Student: The target is nicotinamide-nucleotide adenylyltransferase from Neoptera: MAPASVVLLACGAFNPPTNMHLRMFEIARDHLHRLGYCNVVGGILSPVHDAYGKKELVSAKHRCEMLHLALQNSGWIRLSDWECHQEGWTRTRLVLQYHQNQLNSLLNSNNESPNKRQRRDDLSWIPDDVRFHSGGPVQVKLLCGADMLESFATPGLWMDEDIDTIVGQHGLVVITREGNNPNKFIYESDLLTKYQSKINIVTEWITNEVSSTKIRRALRRSESVKYLLQESVIDYIHKHGLYGTKDK

The starting minibinder is: MSFERLAQVAAAVGLWILKSSDAFRRARTRFRAFMRAVAATDSEEEKKRLARELLDYLARLLEADGEEILPGESLEEFLRRRLGESGFQKFVNR

A model of the two together, with the target as the first chain:
């Protein structure tokens, strides 16, 4: 059976982006390739809109620039700023549907007319392997942590239509830590059980405890984050006085 | 205000916490308790009381996480302020 082509999409605040946000993509791709029936042809980081403003959320303009800097050495993960340019809050279902629809439209256009390949720069998130892809359809899957899976098993939180689309139509790739067993959350939900073949559980064997919250705490305390983030992201943070570094 | 609208606002705040806060596990526990209690009653007034209790808890959770809920502002009004009217309507009126 020929491998299915997959693009992984992860939503998050990326405040700031950390190496773990990129590591999740690498872990997921390695796992899916080892299974032999998925071919990961791209990755999309989708930063959330400023309206999700929790404590210390810097603007989407800053977060997108830091993501651009963090991705400069990646050959396959791209930034999509579509979500953060909407009028406000956007359901995760709609983020997935937009990106899937754009990929479908591109693939149809590649088959119809080469001249339609000249597109606006606002589609820069489309990976090169997909832009020139001739190997059939590409499926967007949601890449997430265990908390997202747990939320789908939480009654009253998600509409069934959201779960049907996010999990049933797109599918999940869930990064979890060694020793955890997220299968209980699938078991506890009739709807997740219905779609369990669409859920890939991937264990993070080499763990990293560096989180954006811990980074922001260190920066607020004037502690160095060298070697915990990419140098270009650190330079950007200090250049713009983000996360309390203005005092220095 | 109907139970359905109160529950919709609670779900929206829960998803807000999921994307923006470490507090989700506490919210999840309270959502599960809420849903069990709602399933155990046929009383519309009891369902509304349970929904208001959940909303009060979520408001305290948001404030502890550093969100500013204005004096006298309900969580529905908070969401309207943060999402804009169009965004709020698309979320709760589906």
């Amino acid at each position: 059976m020929a491998p299915a082509s997959v693009v992984l999409l992860a939503c998050g605040a990326f405040n700031p982006p950390t190496n773990m946000h990129l590591r999740m993509f690498e872990i997921a791709r390695d796992h899916l390739h080892r299974l032999g029936y998925c071919n990961v042809v791209g990755g999309i980081l989708s930063p959330v809109h400023d309206a999700y403003g929790k404590k210390e959320l810097v603007s989407a303009k800053h977060r997108c620039e830091m993501l651009h800097l963090a991705l400069q050495n990646s050959g396959w993960i791209r930034l999509s700023d579509w979500e953060c340019h909407q009028e406000g809050w956007t359901r995760t279902r709609l983020v997935l549907q937009y990106h899937q629809n754009q990929l479908n439209s591109l693939l149809n256009s590649n088959n119809e007319s080469p001249n339609k390949r000249q597109r606006r720069d606002d589609l820069s998130w489309i990976p090169d392997d997909v832009r020139f892809h001739s190997g059939g359809p590409v499926q967007v899957k949601l890449l997430c942590g265990a908390d997202m899976l747990e939320s789908f098993a939480t009654p009253g939180l998600w509409m069934d239509e959201d779960i049907d689309t996010i999990v049933g139509q797109h599918g999940l790739v869930v990064i979890t830590r060694e020793g955890n067993n997220p299968n209980k959350f699938i078991y506890e939900s009739d709807l997740l059980t219905k779609y369990q073949s669409k859920i890939n559980i991937v264990t993070e064997w080499i763990t990293n405890e560096v989180s954006s919250t811990k980074i922001r705490r260190a920066l607020r305390r004037s502690e160095s984050v060298k070697y915990l983030l990419q140098e270009s992201v650190i330079d950007y943070i200090h250049k713009h006085g983000l996360y309390g570094t203005k005092d220095k | 205000m109907s139970f359905e609208r109160l529950a919709q606002v609670a779900a929206a705040v829960g998803l807000w916490i999921l994307k923006s806060s470490d507090a989700f596990r506490r919210a999840r526990t309270r959502f599960r308790a809420f849903m069990r209690a709602v399933a155990a009653t046929d009383s519309e007034e009891e369902k509304k009381r349970l929904a208001r209790e959940l909303l009060d808890y979520l408001a305290r959770l948001l404030e502890a996480d550093g969100e500013e809920i204005l004096p006298g502002e309900s969580l529905e009004e908070f969401l309207r302020r943060r999402l804009g009217e169009s965004g709020f309507q698309k979320f709760v009126n589906r």

Tutor: Every structure here is a computed model of binder and target, so the outcomes are predictions rather than measurements.

Student: The first round makes L18T, S20Q and R32N in the binder. What happens?

Tutor: The modelled interface deteriorates sharply. In the starting binder, loop residue Leu18 rests against the target's Asp147, Met148 and Ser151, and nearby Ser20 hydrogen-bonds through its backbone to target Lys54. Arg32, in the binder's second helix, forms a salt bridge with target Glu188. The mutations shrink a hydrophobic side chain, lengthen a polar one and remove a charge. The variant cannot be placed reliably, so no single mutation can be blamed, and the start remains the current lead.

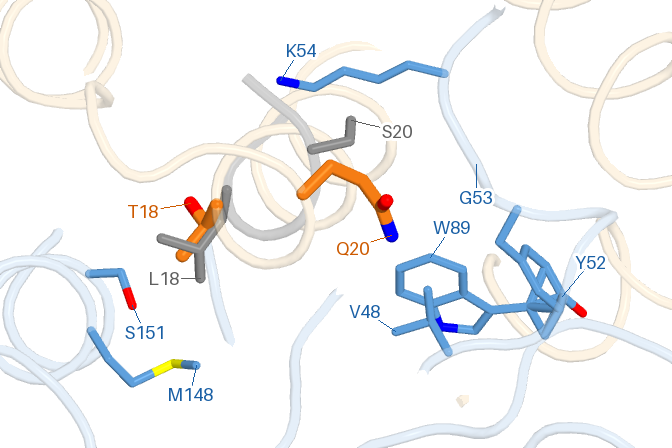
L18T and S20Q near target Tyr52, Lys54, Met148 and Ser151, with old side chains gray, new ones orange and target residues blue. Here and below, any dashes link polar atoms that lie close in one sampled model; the text counts only contacts that most of the models share.

Student: What about F31M alone?

Tutor: The modelled interface deteriorates badly. Phe31, in the binder's second helix, lies against Leu157 in a target loop. Methionine is also hydrophobic, but it is flexible and lacks a broad, flat face. The ring's shape may therefore matter, though there is no trustworthy pose of the variant to confirm it.

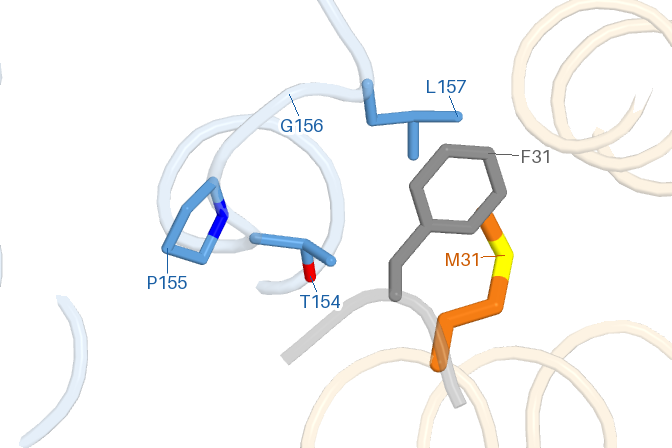
F31M beside target Thr154, Pro155, Gly156 and Leu157.

Student: And A11L with K19T?

Tutor: That pair brings a large deterioration in the modelled interface. Ala11, in the binder's first helix, touches target Leu157. The binder's loop residue Lys19 leans on target Tyr52, pairs with Glu83 and hydrogen-bonds to Thr92. Leucine might crowd a space that fits alanine, or threonine might fall short of lysine's partners. With the variant's position uncertain, both remain possible.

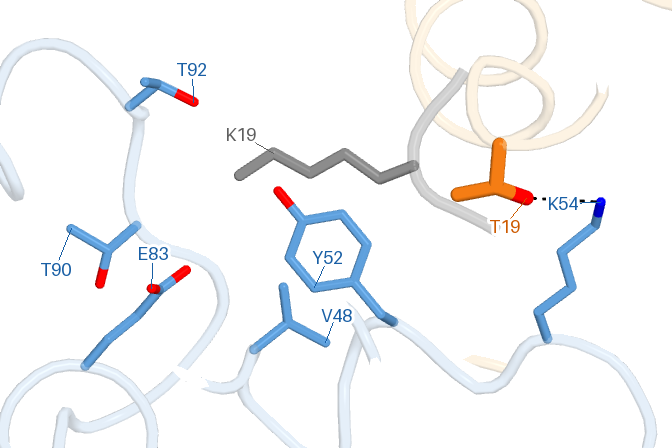
K19T among target Tyr52, Glu83 and Thr92.

Student: How does L83F fare?

Tutor: The modelled interface deteriorates steeply. Leu83, in the binder's fourth helix, sits against Trp89 in a target loop. Aromatic rings can stack well, but only with room and a suitable angle. No dependable pose emerges, so a poor fit of the rigid ring is only an inference.

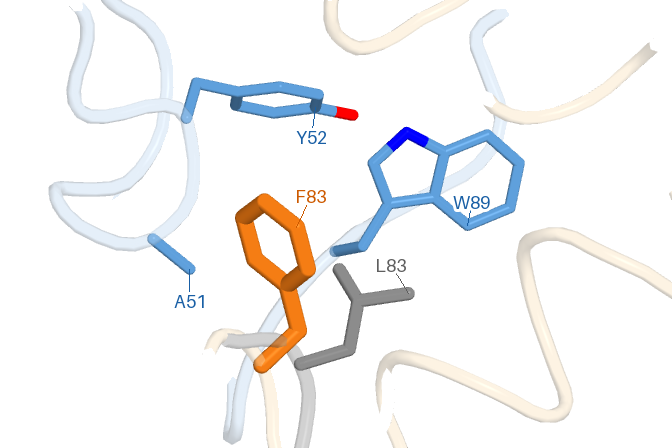
L83F laid onto the earlier design's pose, near target Ala51, Tyr52 and Trp89.

Student: What does G66D do?

Tutor: Here the modelled interface deteriorates severely, and the start is still the current lead. The binder's Gly66 has no lasting contact with the target and the variant has no reliable placement, so contacts don't explain this. Glycine allows backbone angles that other residues resist, and its loop may need that freedom.

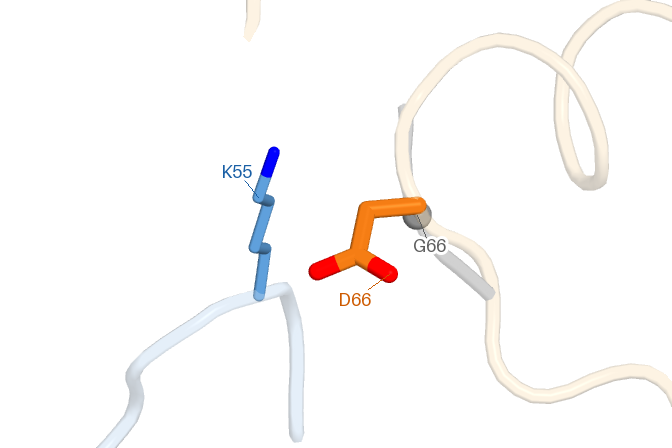
G66D laid onto the earlier design's pose, beside target Lys55.

Student: What comes of L18E?

Tutor: The modelled interface improves, making this the current lead. Binder position 18 leaves the target's Asp147, Met148 and Ser151 and settles against its Lys54. A negative side chain plausibly prefers the neighborhood of a lysine to that of an aspartate, although no salt bridge appears there.

Other contacts move too. Binder Lys19 gives up target Tyr52 and Glu83 and touches Ser151, while binder Arg32 trades its salt bridge with target Glu188 for contact with Pro155. The benefit may come from this wider rearrangement.

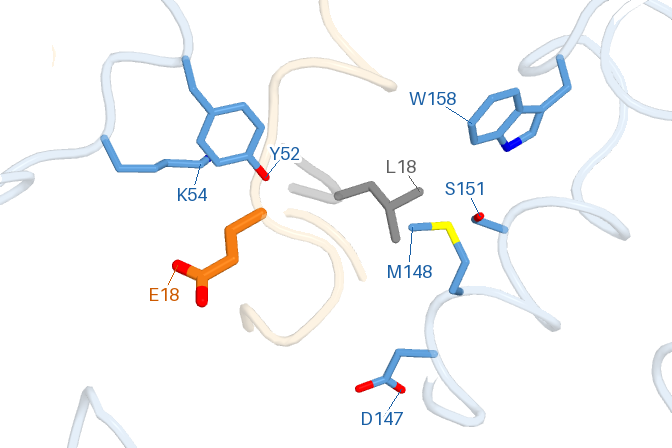
L18E with target Lys54, Asp147, Met148 and Ser151.

Student: Building on that, what happens with G14V, R28V and L83M?

Tutor: Together they improve the modelled interface, and all three join the current lead. In the binder's first helix, Gly14 only grazed target Leu157, whereas Val14 gives it a hydrophobic partner. In the second helix, Val28 loses arginine's salt bridge to target Glu150 and its contact with Thr154, but nestles against Glu150 and Ser151. Binder Met83 stays on target Trp89, perhaps adapting where phenylalanine could not.

The pose also shifts, bringing binder Glu18 to target Met148 and binder Lys19 to target Val48 and Tyr52, while binder Phe24 leaves target Leu157. The credit belongs to the set as a whole.

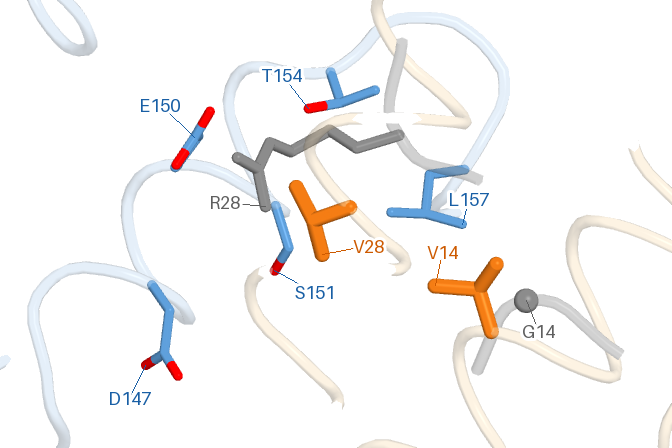
R28V and G14V near target Glu150, Ser151, Thr154 and Leu157.

Student: How about S20M, D22T and R94F?

Tutor: The modelled interface holds about level, so these are not kept. Binder Met20 still touches target Tyr52 but loses the backbone hydrogen bond to Lys54. In the binder's second helix, Thr22 drops the hydrogen bonds Asp22 made to target Thr213. At its tail, Phe94 lets go of target Arg91 and Met159. Gains elsewhere may compensate: binder Glu18 reaches target Thr92 and Trp158, and binder Arg32 meets target Phe185.

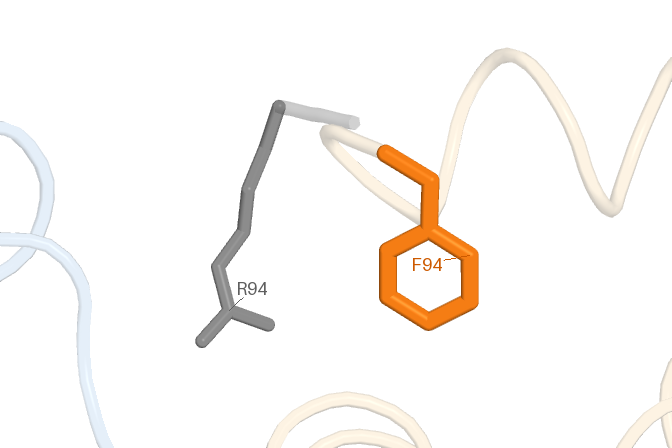
R94F with the old binder laid onto the new pose and no target residue close enough to draw.

Student: What follows from L15G, D65S and R94G?

Tutor: A large deterioration of the modelled interface. Leu15, in the binder's first helix, fitted against target Leu157 and Trp158, while glycine merely brushes Trp89. Asp65, in the third helix, formed a salt bridge with target Lys54, which serine hardly reaches. Binder Gly94 exchanges contact with target Arg91 and Met159 for a backbone hydrogen bond to Arg93. Lost hydrophobic cover, a lost charge pair and a helix loosened by glycine could all contribute.

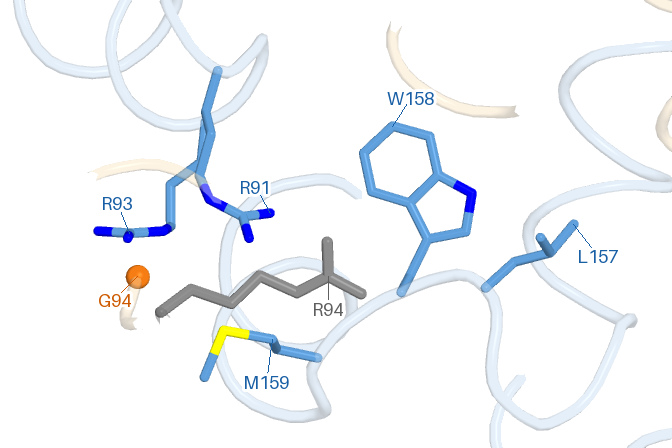
R94G near target Arg91, Arg93 and Met159.

Student: And S21E with F24Y?

Tutor: The modelled interface deteriorates greatly. The binder's loop residue Ser21 skimmed target Lys54, and Glu21 finds no stable partner. Phe24, in the second helix, covered target Asp147, Met148 and Ser151. Tyrosine keeps Asp147 and hydrogen-bonds to Ser151 but loses Met148. A hydroxyl is costly to pull out of water, so that bond may not pay its way, though the added glutamate could equally be responsible.

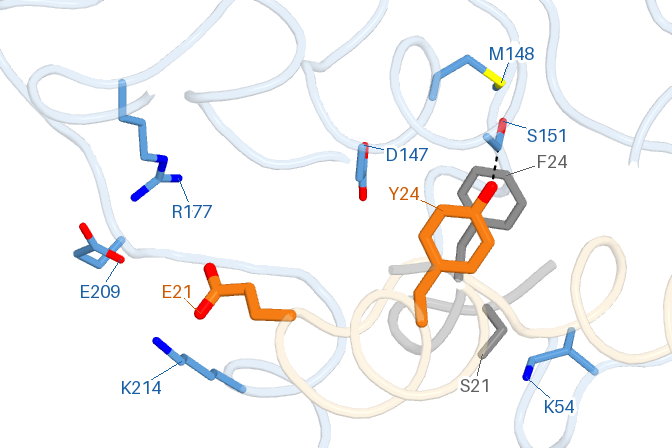
F24Y and S21E with target Lys54, Asp147, Met148 and Ser151.

Student: Where do D22L and R82Y take the design?

Tutor: With these, the modelled interface deteriorates heavily. Binder Leu22 loses the hydrogen bonds to target Thr213. Arg82, in the binder's fourth helix, donated hydrogen bonds to the backbone of target Ala51 and Gly53, whereas tyrosine only rests against Gly53. The Thr213 bonds also vanished in the level round containing D22T, which casts suspicion on R82Y, but neither mutation is tested alone.

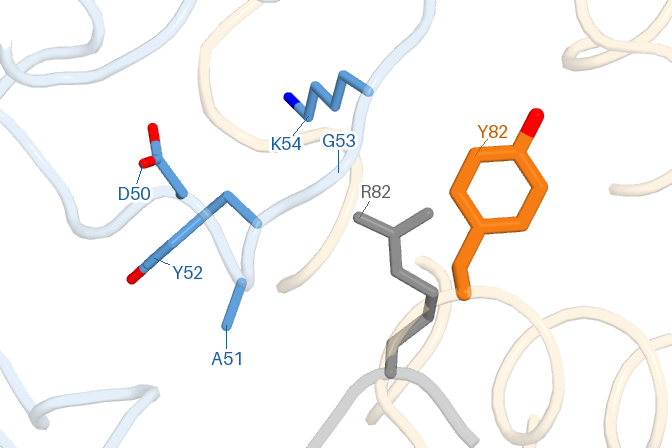
R82Y beside target Ala51, Tyr52 and Gly53.

Student: What is the result of S20D with F91L?

Tutor: The modelled interface improves, and both mutations enter the current lead. Binder position 20 leaves target Tyr52 and Lys54, and as aspartate it lightly touches His21, Ser211 and Ser212. Leu91, in the binder's fifth helix, keeps phenylalanine's contact with target Trp89.

As the pose shifts, binder Trp16 and Glu18 gain hydrogen bonds with target Tyr52, while parting from target Trp89 and Met148 respectively. Those bonds may matter more than Asp20's faint contacts, but which mutation brings them about is unresolved.

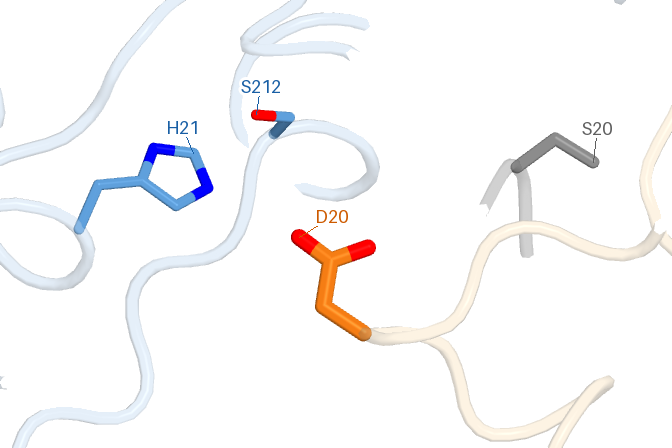
S20D near target His21 and Ser212, with the old binder laid onto the new pose.

Student: What does M35W change?

Tutor: It leaves the modelled interface much as it was, and is not carried forward. Met35, in the binder's second helix, touches target Pro155, and tryptophan extends that to Gly156. Meanwhile binder Arg94 slips off target Met159. The position seems to accept bulk without profiting from it.

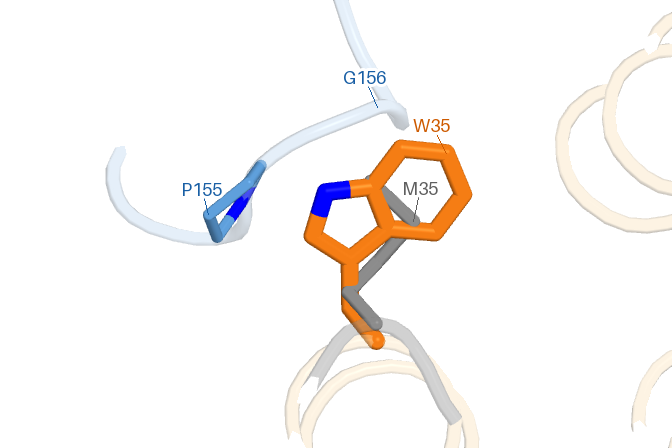
M35W beside target Pro155 and Gly156.

Student: And S21N?

Tutor: The modelled interface is essentially unchanged, so the current lead stands. Binder Ser21 has no persistent partner in this pose, and asparagine adds a hydrogen bond to target Thr213. That bond may simply replace one with water, for little net gain.

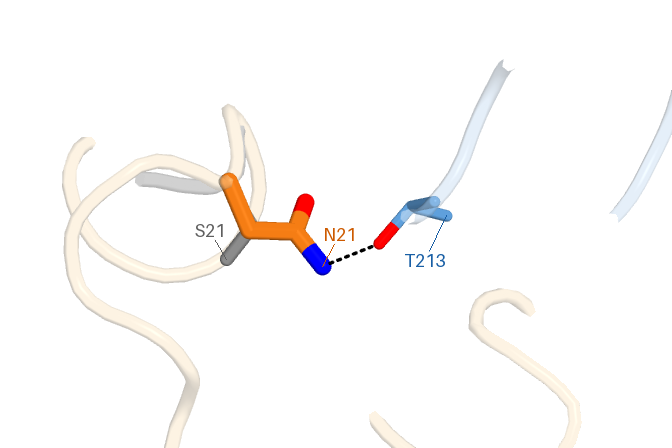
S21N beside target Thr213.

Student: How do W16F and R94W turn out?

Tutor: The modelled interface deteriorates, and neither is kept. Trp16, in the binder's first helix, lay against target Tyr52 and Lys54 and hydrogen-bonded with Tyr52. Phenylalanine, smaller and without the ring NH, only grazes Ala51 and Tyr52. Binder Arg94 hydrogen-bonded to target Arg91 and the backbone of Gly156 and Leu157, and touched Met159, but tryptophan holds none of these. Binder Glu18 gains a salt bridge to target Lys54 as binder Glu67 loses its own. Either mutation could account for the decline.

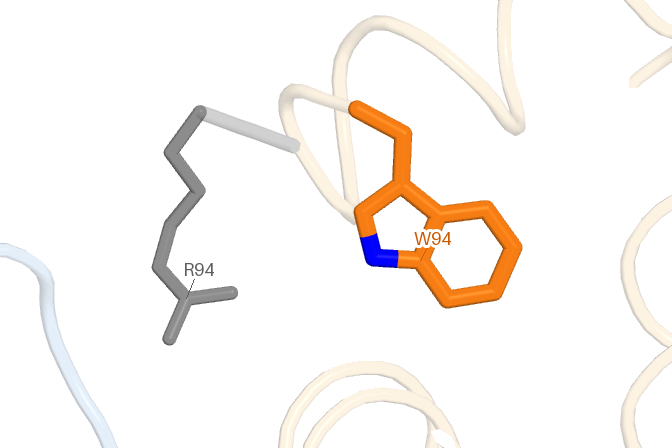
R94W with the old binder laid onto the new pose and no target residue near enough to show.

Student: Which design ranks highest overall?

Tutor: The one carrying G14V, L18E, S20D, R28V, L83M and F91L. Its interface is confidently predicted and greatly improved over the start. Its sequence is: MSFERLAQVAAAVVLWIEKDSDAFRRAVTRFRAFMRAVAATDSEEEKKRLARELLDYLARLLEADGEEILPGESLEEFLRRRMGESGFQKLVNR

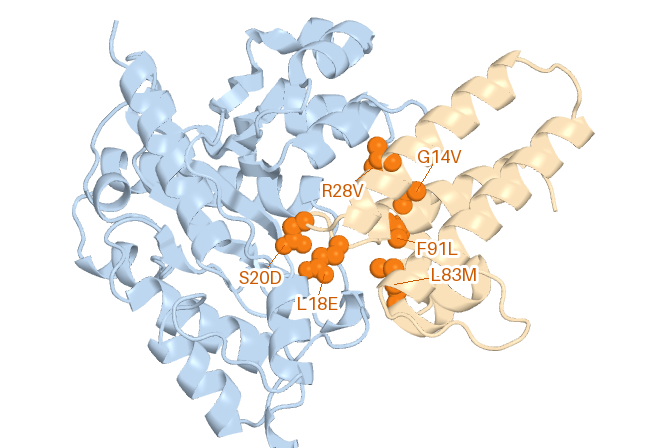
The whole final complex, with the target pale blue, the binder pale orange and side chains that differ from the start as orange spheres.

Student: So what does this target want from a binder?

Tutor: The predictions favor hydrophobic cover for the target loop from Pro155 to Trp158, supplied by binder Ala11, Val14, Leu15, Phe31 and Met35. Binder Phe24 and Val28 lie along the target helix around Ser151, and the nonaromatic Met83 and Leu91 meet target Trp89.

Around these, the models favor well-placed polar groups. Binder Trp16, Arg82 and Arg94 donate hydrogen bonds to the target's backbone. The binder's acidic Asp65, Glu67 and Glu68 face target Lys54 and Lys55, its Glu18 pairs with target Arg216, and its Arg32 with target Glu188.

The clearest things to avoid in the binder, each tested alone, are methionine at 31, phenylalanine at 83 and aspartate in place of Gly66. Combined mutations suggest caution, less firmly, about replacing Leu15, Trp16, Lys19, Phe24 or Arg82. Extra bulk at 35 or an added hydrogen bond at 21 is tolerated, but neither is predicted to strengthen binding.